Antibody recognition of an Rrf2 family protein

The target was an Rrf2 family protein from Bacilli, and the sequence used may represent a single domain of it.

Target sequence: MKLTRSLEQAVCIITLLSTQDSTVPLASDVISKRLQVSSSYLKKIMRKLVVKDIIRSVSGNNGGFSLAKSPKKNFAT

The site was a largely helical surface on which lysine and arginine side chains lay beside a small hydrophobic patch. The binder was an antibody Fv, made of a heavy variable domain (VH) and a light one (VL).

Starting design: VH: DVQLVESGGGLVQPGGSLRLSCTVSGISVSDYLMTWVRQAPGKGLEYIGYISYRGSTYYADSVKGRFTISKDTSKNTVYLQMNSLRAEDTAVYYCAREDYDTDTDDLWGQGTLVTVSS VL: DIQMTQSPSTLSASVGDRVTITCQSSQNLYSDDDLSWYQQKPGKAPKLLIYWASNLQSGVPSRFSGSGSGTEFTLTISSLQPDDFATYYCAGYISINGATFGQGTKLEIK

Co-folded model of the target and the binder:
């Protein structure tokens, strides 16, 4: 159940961010309101997505989250 | 049977450079967030930074600009390149694996000592 | 900026005692309860005890427990054993990427 719920929220976050202009990050409280999930739980999922390089965190006054771009010259394969 | 083994520590003069290695067996470094943590003699633990699954890095302010974390997945090894070393960088340096589910460092190496002294 | 402050810095106790160590963050953690506790013995790497404030890591004795959220967290050892004399560290994410350790609490035999 936890894995299924976490996966659903991850997909919802990615889908929400994919519908946005990539030049305008969404704040975590905006994402929390749009998805109607608790802020604390959302933030744990957001961190997992950041460390997987699926989304990126942008700091500052107009900061938030957006879809990540592929890292340059990562020789993973 | 998972192991992390740090190496490359030693004595270096202030302003010098040193590269530490964390050789990993039993798991792939590409499957985990890998972290570096240091501990000055008689002092507490200090988080240095991480390298992510796909190679993105993060650094604590105390080392940003001087230290670089990298990895070589073909050698299953994580590196810490330390430049412009100072006396306060003297510490035991640990590598660790962060568990995906818990966001914690649940597997640690035994550490390698770096001494920065004239 | 953001600091994790443990108290006490040193604690003397006897086998069988109940002890409590606190960890206070200068501001809320990134995700209210994403705080962990580590045990470290001299010459050894730290060992994870507690994650997400109150969850016991596999293989850790049930006499260890944790609680708290936001800015204040506690580690409790209900009945000290000889193996428990060590230094304890809290660690938490103040930002999405950055972890910070507390300064440590040395638990000594009295």
């Amino acid at each position: 159940m936890k894995l299924t719920r976490s996966l659903e929220q991850a997909v919802c976050i990615i889908t929400l961010l994919s519908t946005q202009d990539s030049t305008v990050p969404l704040a975590s409280d905006v994402i929390s309101k749009r998805l109607q999930v608790s802020s604390s739980y959302l933030k744990k999922i957001m961190r997992k997505l950041v460390v997987k390089d699926i989304i990126r965190s942008v700091s500052g006054n107009n900061g938030g989250f957006s879809l990540a771009k592929s890292p340059k010259k990562n020789f993973a394969t | 049977d998972v192991q992390l083994v740090e190496s490359g520590g030693g004595l270096v003069q202030p302003g010098g450079s040193l590269r530490l290695s964390c050789t990993v067996s039993g798991i792939s470094v590409s499957d985990y967030l890998m972290t570096w943590v240091r501990q000055a003699p008689g002092k507490g633990l200090e988080y240095i930074g991480y390298i992510s699954y796909r190679g993105s890095t993060y650094y604590a302010d105390s080392v940003k600009g001087r230290f670089t974390i990298s990895k070589d997945t073909s050698k299953n090894t994580v590196y810490l390149q330390m430049n412009s070393l100072r006396a306060e960088d003297t510490a035991v340096y640990y590598c660790a694996r962060e568990d995906y589910d818990t966001d914690t460092d649940d597997l640690w190496g035994q550490g390698t000592l770096v001494t920065v002294s004239s | 900026d953001i600091q994790m402050t443990q108290s006490p810095s040193t604690l003397s106790a006897s086998v069988g005692d109940r002890v409590t160590i606190t960890c206070q963050s200068s501001q809320n953690l990134y995700s209210d309860d994403d705080l962990s506790w580590y045990q470290q013995k001299p010459g050894k790497a730290p060992k994870l005890l507690i994650y997400w404030a109150s969850n016991l890591q596999s293989g850790v004795p049930s006499r260890f427990s944790g609680s708290g959220s936001g800015t204040e967290f506690t580690l409790t050892i209900s009945s000290l054993q000889p193996d428990d004399f060590a230094t304890y560290y809290c660690a938490g994410y103040i930002s999405i990427n950055g972890a910070t350790f507390g300064q440590g609490t040395k638990l000594e035999i009295k």

All structures and binding outcomes described here were computed predictions, and none was measured. Residues are numbered sequentially along each chain, not by an antibody scheme, and those without a VH or VL label belong to the target.

In the starting model, VH Glu98, VH Asp103 and VL Asp33 formed salt bridges with the basic cluster of Lys44, Arg47 and Lys48. CDR-H2 met Val51, Lys52 and Asp53, while CDR-L1 reached Ser40 and Lys43. From CDR-L3, VL Ile96 rested against the patch formed by Met46, Val50 and Phe65.

Trial 1. VH Tyr100Phe + VL Tyr30Thr changed two tyrosines. The first, in CDR-H3, lay against Lys48 and Lys52 with a backbone hydrogen bond to Lys48; the second, in CDR-L1, touched Lys43 and bonded to its backbone. The pair was predicted to weaken binding and was dropped. The complex could not be modelled reliably, so no contacts explained the loss.

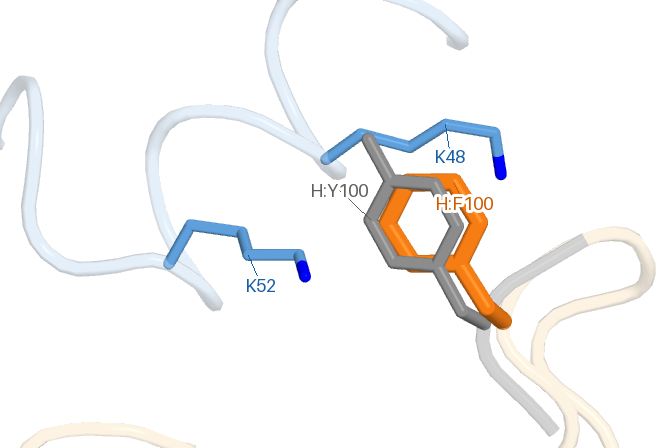
VH Tyr100Phe, with the old side chain in gray, the new one in orange, and target Lys48 and Lys52 in blue. Dashes in these pictures mark polar contacts in a single prediction; the text follows the consensus of the predictions, so the two can differ.

Trial 2. VH Asp103Asn neutralized a CDR-H3 residue that formed salt bridges with Arg47 and Lys48. Predicted binding was essentially unchanged, and the starting design stayed. The asparagine simply rested against Arg47; VH Tyr100 lost its backbone bond to Lys48, while VL Asn97 gained one to Arg47. The charge appeared dispensable, perhaps because salt bridges repay little more than the cost of shedding water.

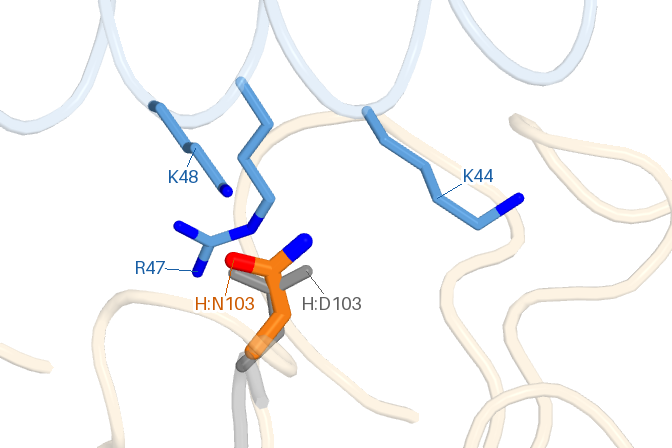
VH Asp103Asn beside target Lys44, Arg47 and Lys48.

Trial 3. VL Tyr93Trp enlarged a CDR-L3 ring that touched Arg47 and hydrogen-bonded to it. The variant was a comparable predicted binder and was not kept. Tryptophan retained the contact without the bond, suggesting that the tyrosine hydroxyl contributed little.

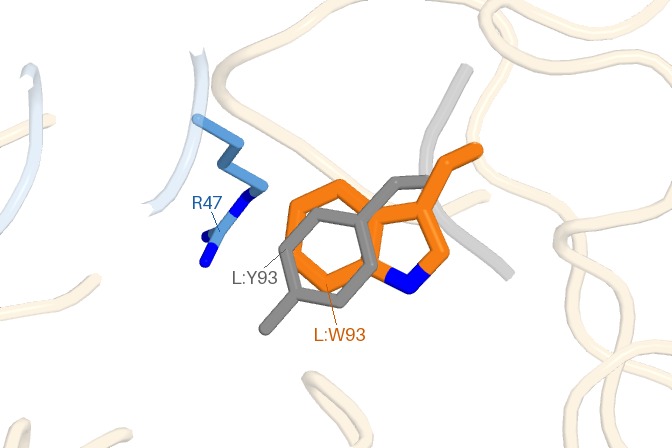
VL Tyr93Trp beside target Arg47.

Trial 4. VH Tyr50Leu + VL Ile96Leu replaced a CDR-H2 tyrosine that grazed Val51, and the isoleucine that contacted Met46, Arg47, Val50 and Phe65 while bonding through its backbone to Arg47. This gave a poorer predicted binder, which was discarded. No dependable binding geometry emerged, leaving the cause unresolved.

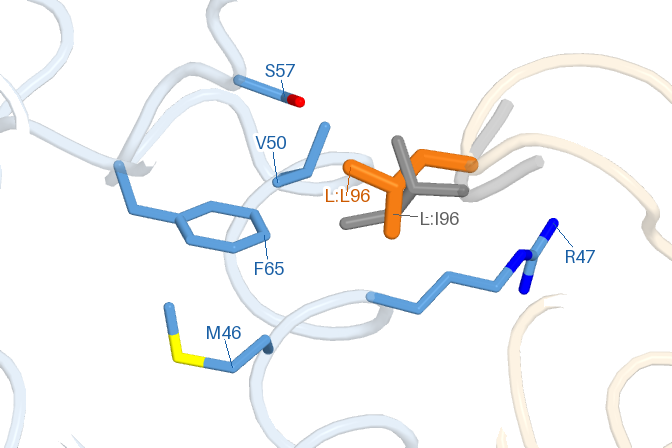
VL Ile96Leu with target Met46, Arg47, Val50, Ser57 and Phe65.

Trial 5. VL Asp33Asn + VL Ile96Val neutralized the CDR-L1 salt-bridge partner of Lys44 and shortened the isoleucine on the hydrophobic patch. Predicted binding held level, and neither substitution was adopted. Asparagine hydrogen-bonded to Lys44, while valine kept the backbone bond and touched Arg47 and Val50, but not Met46 or Phe65. A neutral polar partner and a smaller branched side chain seemed adequate together.

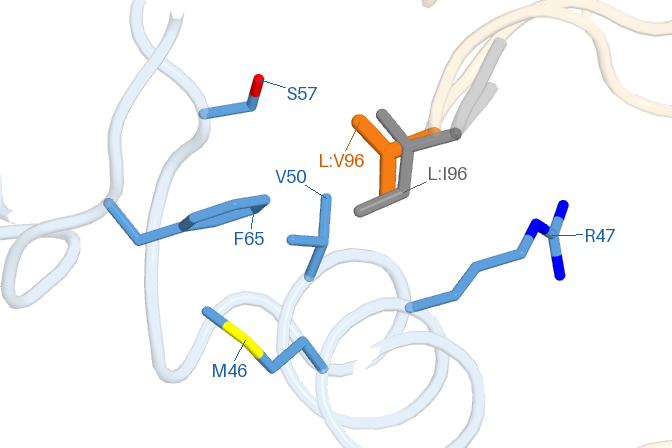
VL Ile96Val with target Met46, Arg47, Val50, Ser57 and Phe65.

Trial 6. VL Tyr93Arg put a positive side chain in place of the tyrosine that lay against Arg47 and bonded to it. It was predicted to strengthen binding, and the variant became the best design so far. The new arginine lay against Arg47, bringing like charges close, so the contacts did not readily explain the gain. Arginines can stack through their flat guanidinium groups, and the acidic VH residues around Arg47 may have offset the repulsion.

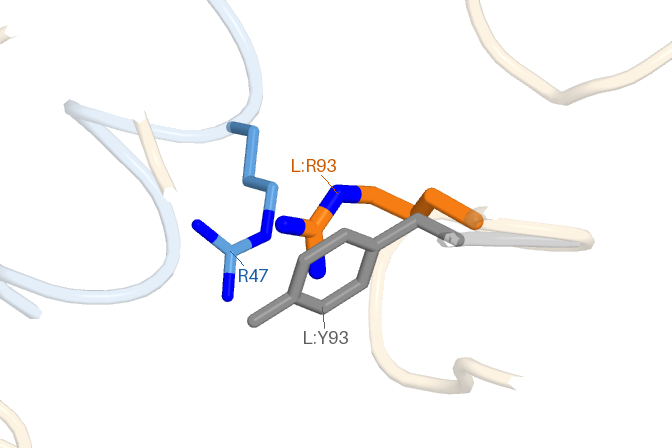
VL Tyr93Arg beside target Arg47.

Trial 7. VH Asp105Leu + VL Ser31Ala altered a CDR-H3 residue with no persistent target contact, and a CDR-L1 serine that touched Lys44 and hydrogen-bonded to the side chain and backbone of Ser40. Predicted binding matched that of the best design so far, which was retained. Leucine likewise found no lasting partner, and alanine merely touched Ser40. The serine's hydrogen bonds therefore appeared expendable.

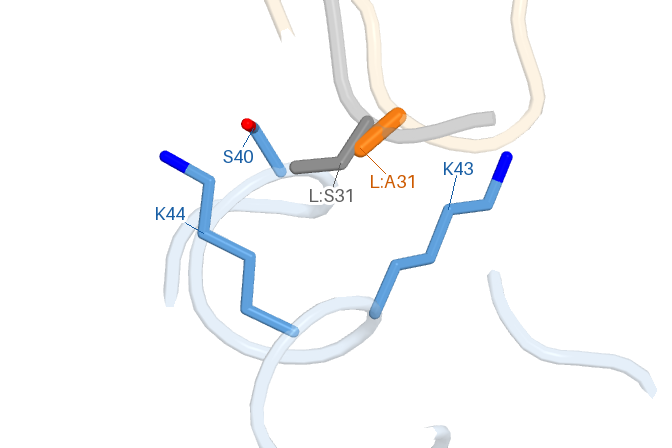
VL Ser31Ala near target Ser40, Lys43 and Lys44.

Trial 8. VH Asp103Asn + VL Ile96Ser replaced the acid bridging Arg47 and Lys48, and the isoleucine that now contacted Arg47, Val50, Ser57 and Phe65. The combination was predicted to weaken binding and was set aside. Asparagine touched Arg47; serine kept the Arg47 contacts and bonded to Ser57, but lost Val50 and Phe65. Elsewhere, hydrogen bonds to Ser40, Lys43 and Lys48 disappeared and one to Arg47 formed. Since VH Asp103Asn alone had been neutral in the starting design, lost hydrophobic contact was the likelier cause.

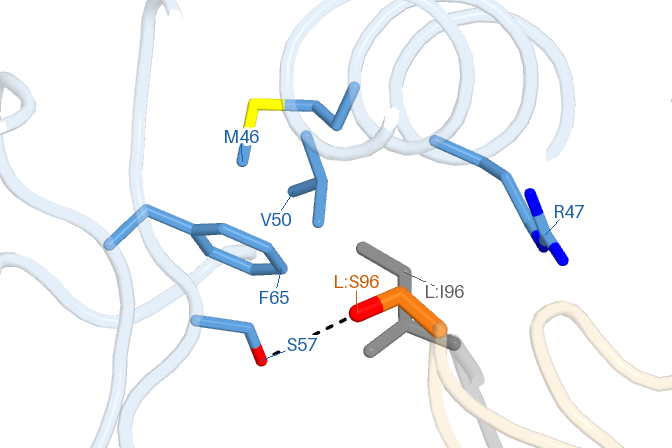
VL Ile96Ser with target Met46, Arg47, Val50, Ser57 and Phe65.

Trial 9. VH Tyr53Arg + VL Asp33Tyr exchanged a CDR-H2 ring resting on Val51 and Lys52, and the acid paired with Lys44. The result was a far poorer predicted binder and was rejected. The antibody could not be placed with confidence. A positive charge near Lys52 or a bulky ring near Lys44 might have been responsible, but the trial did not separate them.

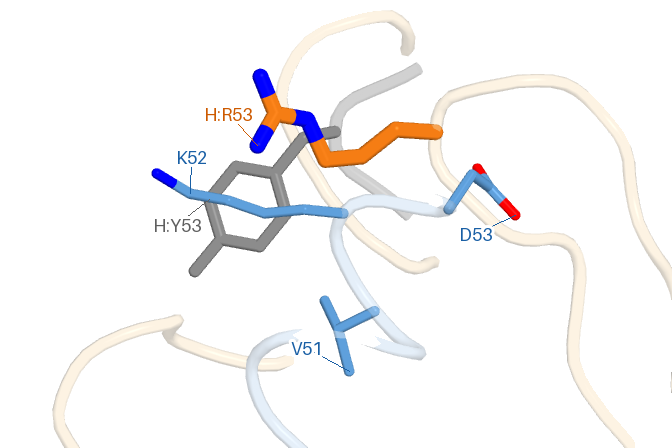
VH Tyr53Arg near target Val51, Lys52 and Asp53.

Trial 10. VL Ser31Ala + VL Ile96Val trimmed the serine bonded to Ser40 and the isoleucine contacting Arg47, Val50, Ser57 and Phe65. Together they were predicted to strengthen binding, and both were carried forward with VL Arg93. Alanine nestled against Ser40, Lys43 and Lys44, bonding through its backbone to Ser40, while valine held Arg47 and Val50. VL Tyr30 gained contact with Arg47 but lost a hydrogen bond to Lys43. Smaller side chains may have let the loops settle more snugly, although neither could take sole credit, each having appeared earlier in a neutral pair.

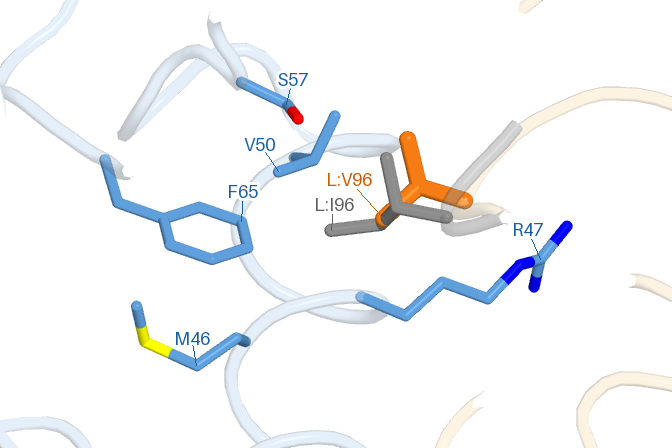
VL Ile96Val facing target Met46, Arg47, Val50, Ser57 and Phe65.

Trial 11. VH Ser52Asn + VH Asp103Gln lengthened a CDR-H2 serine that now only brushed Val51 and Asp53, and replaced the acid paired with Arg47 and Lys48. This better predicted binder became the best design so far. Asparagine touched Val51 and hydrogen-bonded to its backbone and to Asp53. Glutamine lay along Arg47 and Lys48, bonding to Arg47 and the Lys44 backbone. Lys48 lost its bond to VH Tyr100 but gained a salt bridge with VH Asp101. The longer amides plausibly reached partners that their predecessors could not, though their separate contributions were unknown.

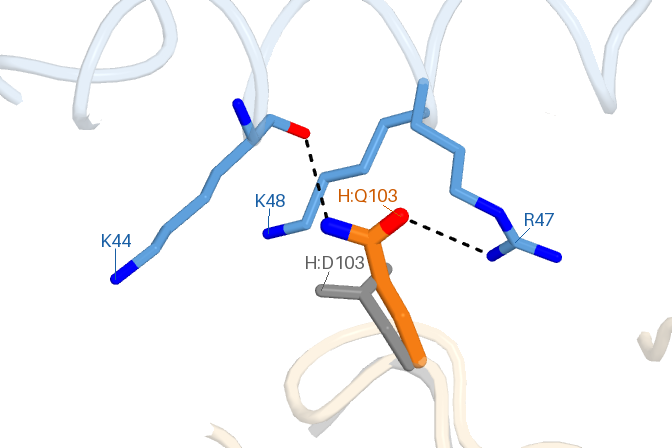
VH Asp103Gln beside target Lys44, Arg47 and Lys48.

Trial 12. VL Ala31Trp + VL Asp33Tyr substituted aromatic rings for the alanine against Ser40, Lys43 and Lys44 and the acid paired with Lys44. Binding was predicted to weaken greatly, and both were dropped. No credible arrangement of the complex was found. Crowding at CDR-L1 was a reasonable inference, and VL Asp33Tyr had also featured in trial 9, though never alone.

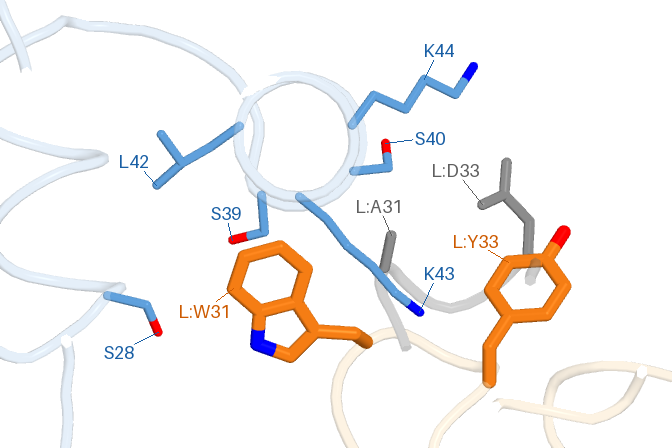
VL Ala31Trp + VL Asp33Tyr with target residues including Ser40, Lys43 and Lys44.

Trial 13. VH Asn52Tyr + VH Gln103Asp replaced the amide bonded to Val51 and Asp53 and the amide bonded to Lys44 and Arg47. The variant was a poorer predicted binder and was not kept. Tyrosine only touched Val51, and aspartate engaged only Lys48, which lost its salt bridge to VH Asp101. Backbone hydrogen bonds gained by VH Tyr53, VH Arg54 and VH Tyr100 apparently did not make up for the amides' interactions.

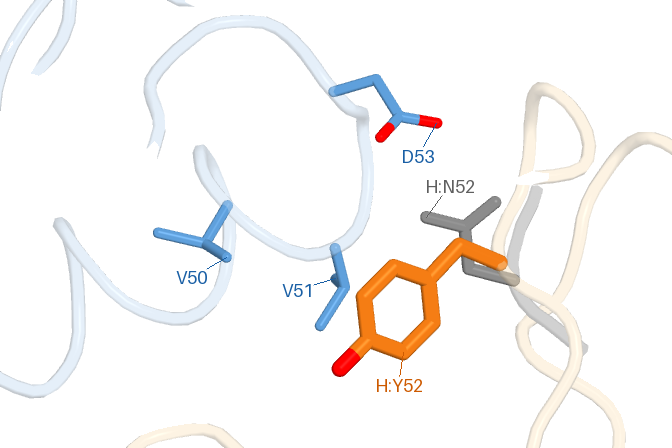
VH Asn52Tyr near target Val50, Val51 and Asp53.

Trial 14. VH Tyr53Met + VL Arg93Tyr changed the ring on Val51 and Lys52 and reverted the arginine lying against Arg47. The pair was predicted to weaken binding, so the best design so far stood. Methionine kept both contacts and added a bond between its backbone and that of Val51, whereas tyrosine scarcely reached Arg47. Losing the arginine was the likelier cause, given trial 6, but a cost from methionine could not be excluded.

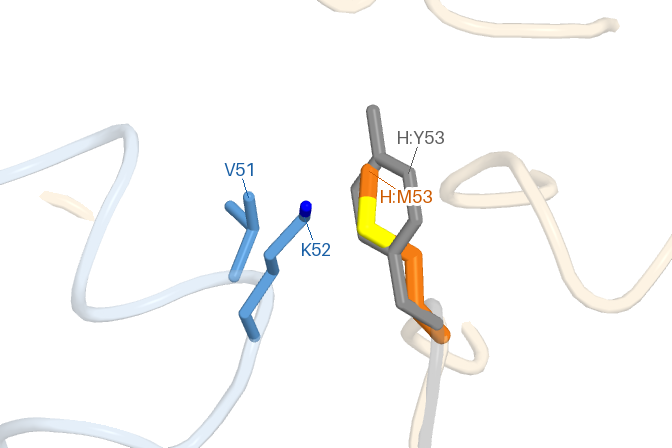
VH Tyr53Met beside target Val51 and Lys52.

Trial 15. VH Ser56Arg replaced a CDR-H2 serine hydrogen-bonded to Asp53. It made little difference to predicted binding and was not adopted. Arginine formed a salt bridge with Asp53 and bonded to the Val50 backbone, while VH Arg54 lost contact with Lys52. That loss, or the cost of ordering a flexible side chain, may have cancelled the gains.

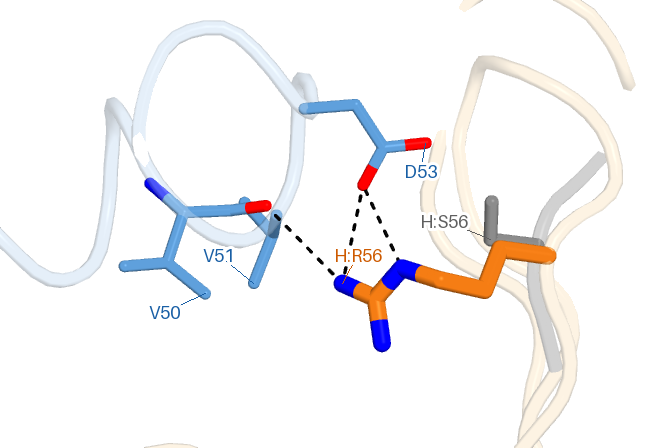
VH Ser56Arg near target Val50, Val51 and Asp53.

Trial 16. VH Tyr53Ala + VL Val96Ile removed the ring on Val51 and Lys52 and enlarged the valine, which by now touched Arg47, Val50, Ser57 and Phe65. A much poorer predicted binder resulted, and it was discarded. Alanine retained only Lys52 and isoleucine lost Ser57, although VH Asp31 gained a backbone bond to Lys52. Uncovering Val51 probably mattered, but the trial also undid part of trial 10, so both substitutions may have contributed.

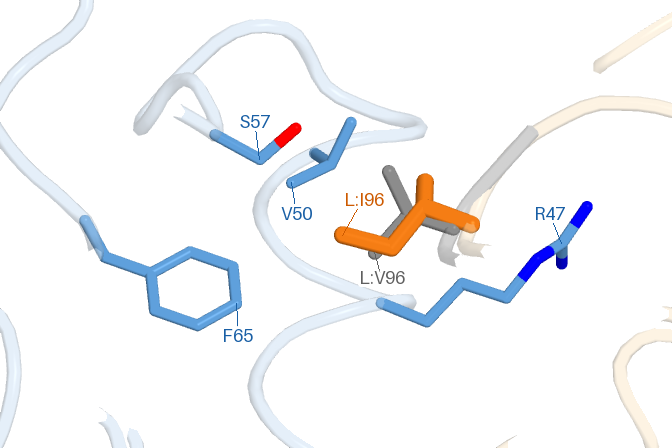
VL Val96Ile with target Arg47, Val50, Ser57 and Phe65.

Trial 17. VH Arg54Lys + VL Asp33Glu conserved the charges of a CDR-H2 residue touching Lys52 and Asp53 and of the acid paired with Lys44. Predicted binding stayed about the same, and neither was retained. Lysine made the same contacts, while glutamate kept the salt bridge and added a hydrogen bond to Ser40. Both positions seemed to tolerate a change of length when the chemistry was preserved.

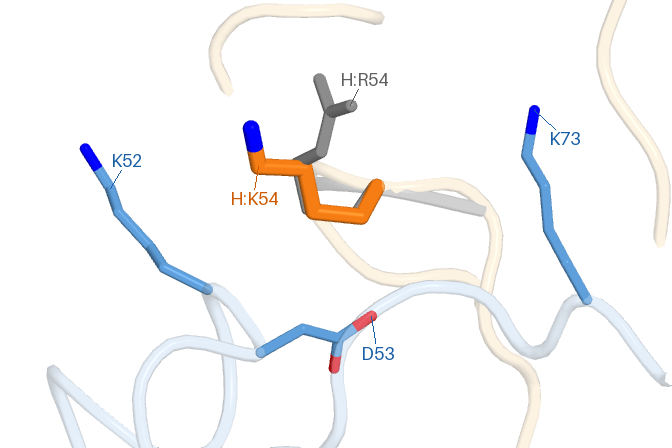
VH Arg54Lys near target Lys52, Asp53 and Lys73.

The best design overall came from trial 11 and carried VH Ser52Asn + VH Asp103Gln + VL Ser31Ala + VL Tyr93Arg + VL Ile96Val. It was a far better predicted binder than the starting design, although its interface was modelled with only moderate confidence.

Final design: VH: DVQLVESGGGLVQPGGSLRLSCTVSGISVSDYLMTWVRQAPGKGLEYIGYINYRGSTYYADSVKGRFTISKDTSKNTVYLQMNSLRAEDTAVYYCAREDYDTQTDDLWGQGTLVTVSS VL: DIQMTQSPSTLSASVGDRVTITCQSSQNLYADDDLSWYQQKPGKAPKLLIYWASNLQSGVPSRFSGSGSGTEFTLTISSLQPDDFATYYCAGRISVNGATFGQGTKLEIK

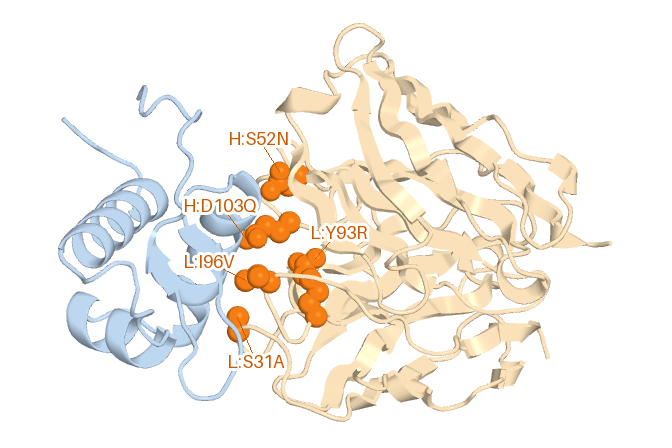
The final complex, with the target in pale blue, the binder in pale orange and the side chains that differ from the start as orange spheres.

The predictions favored a binder that surrounded Arg47, using an acid at VH 98, glutamine at VH 103 and arginine at VL 93, the only substitution to help when tested alone. Acids at VL 33 and VH 101 met Lys44 and Lys48, although asparagine or glutamate appeared acceptable at VL 33. Aromatic rings at VH 100, VL 30 and VL 52 lay along the target's lysines. Even on this basic surface, reach and fit seemed to matter alongside opposite charge.

Around Val50 and Val51, the predictions favored a compact, branched hydrophobic residue at VL 96, a large side chain such as tyrosine at VH 53, and a hydrogen-bonding amide at VH 52. Near Ser40 they favored a small residue at VL 31, with alanine doing best when paired with VL Val96. The choices to avoid, all inferred from paired substitutions, were bulky aromatics at VL 31, VL 33 or VH 52, alanine or arginine at VH 53, and serine or possibly leucine at VL 96.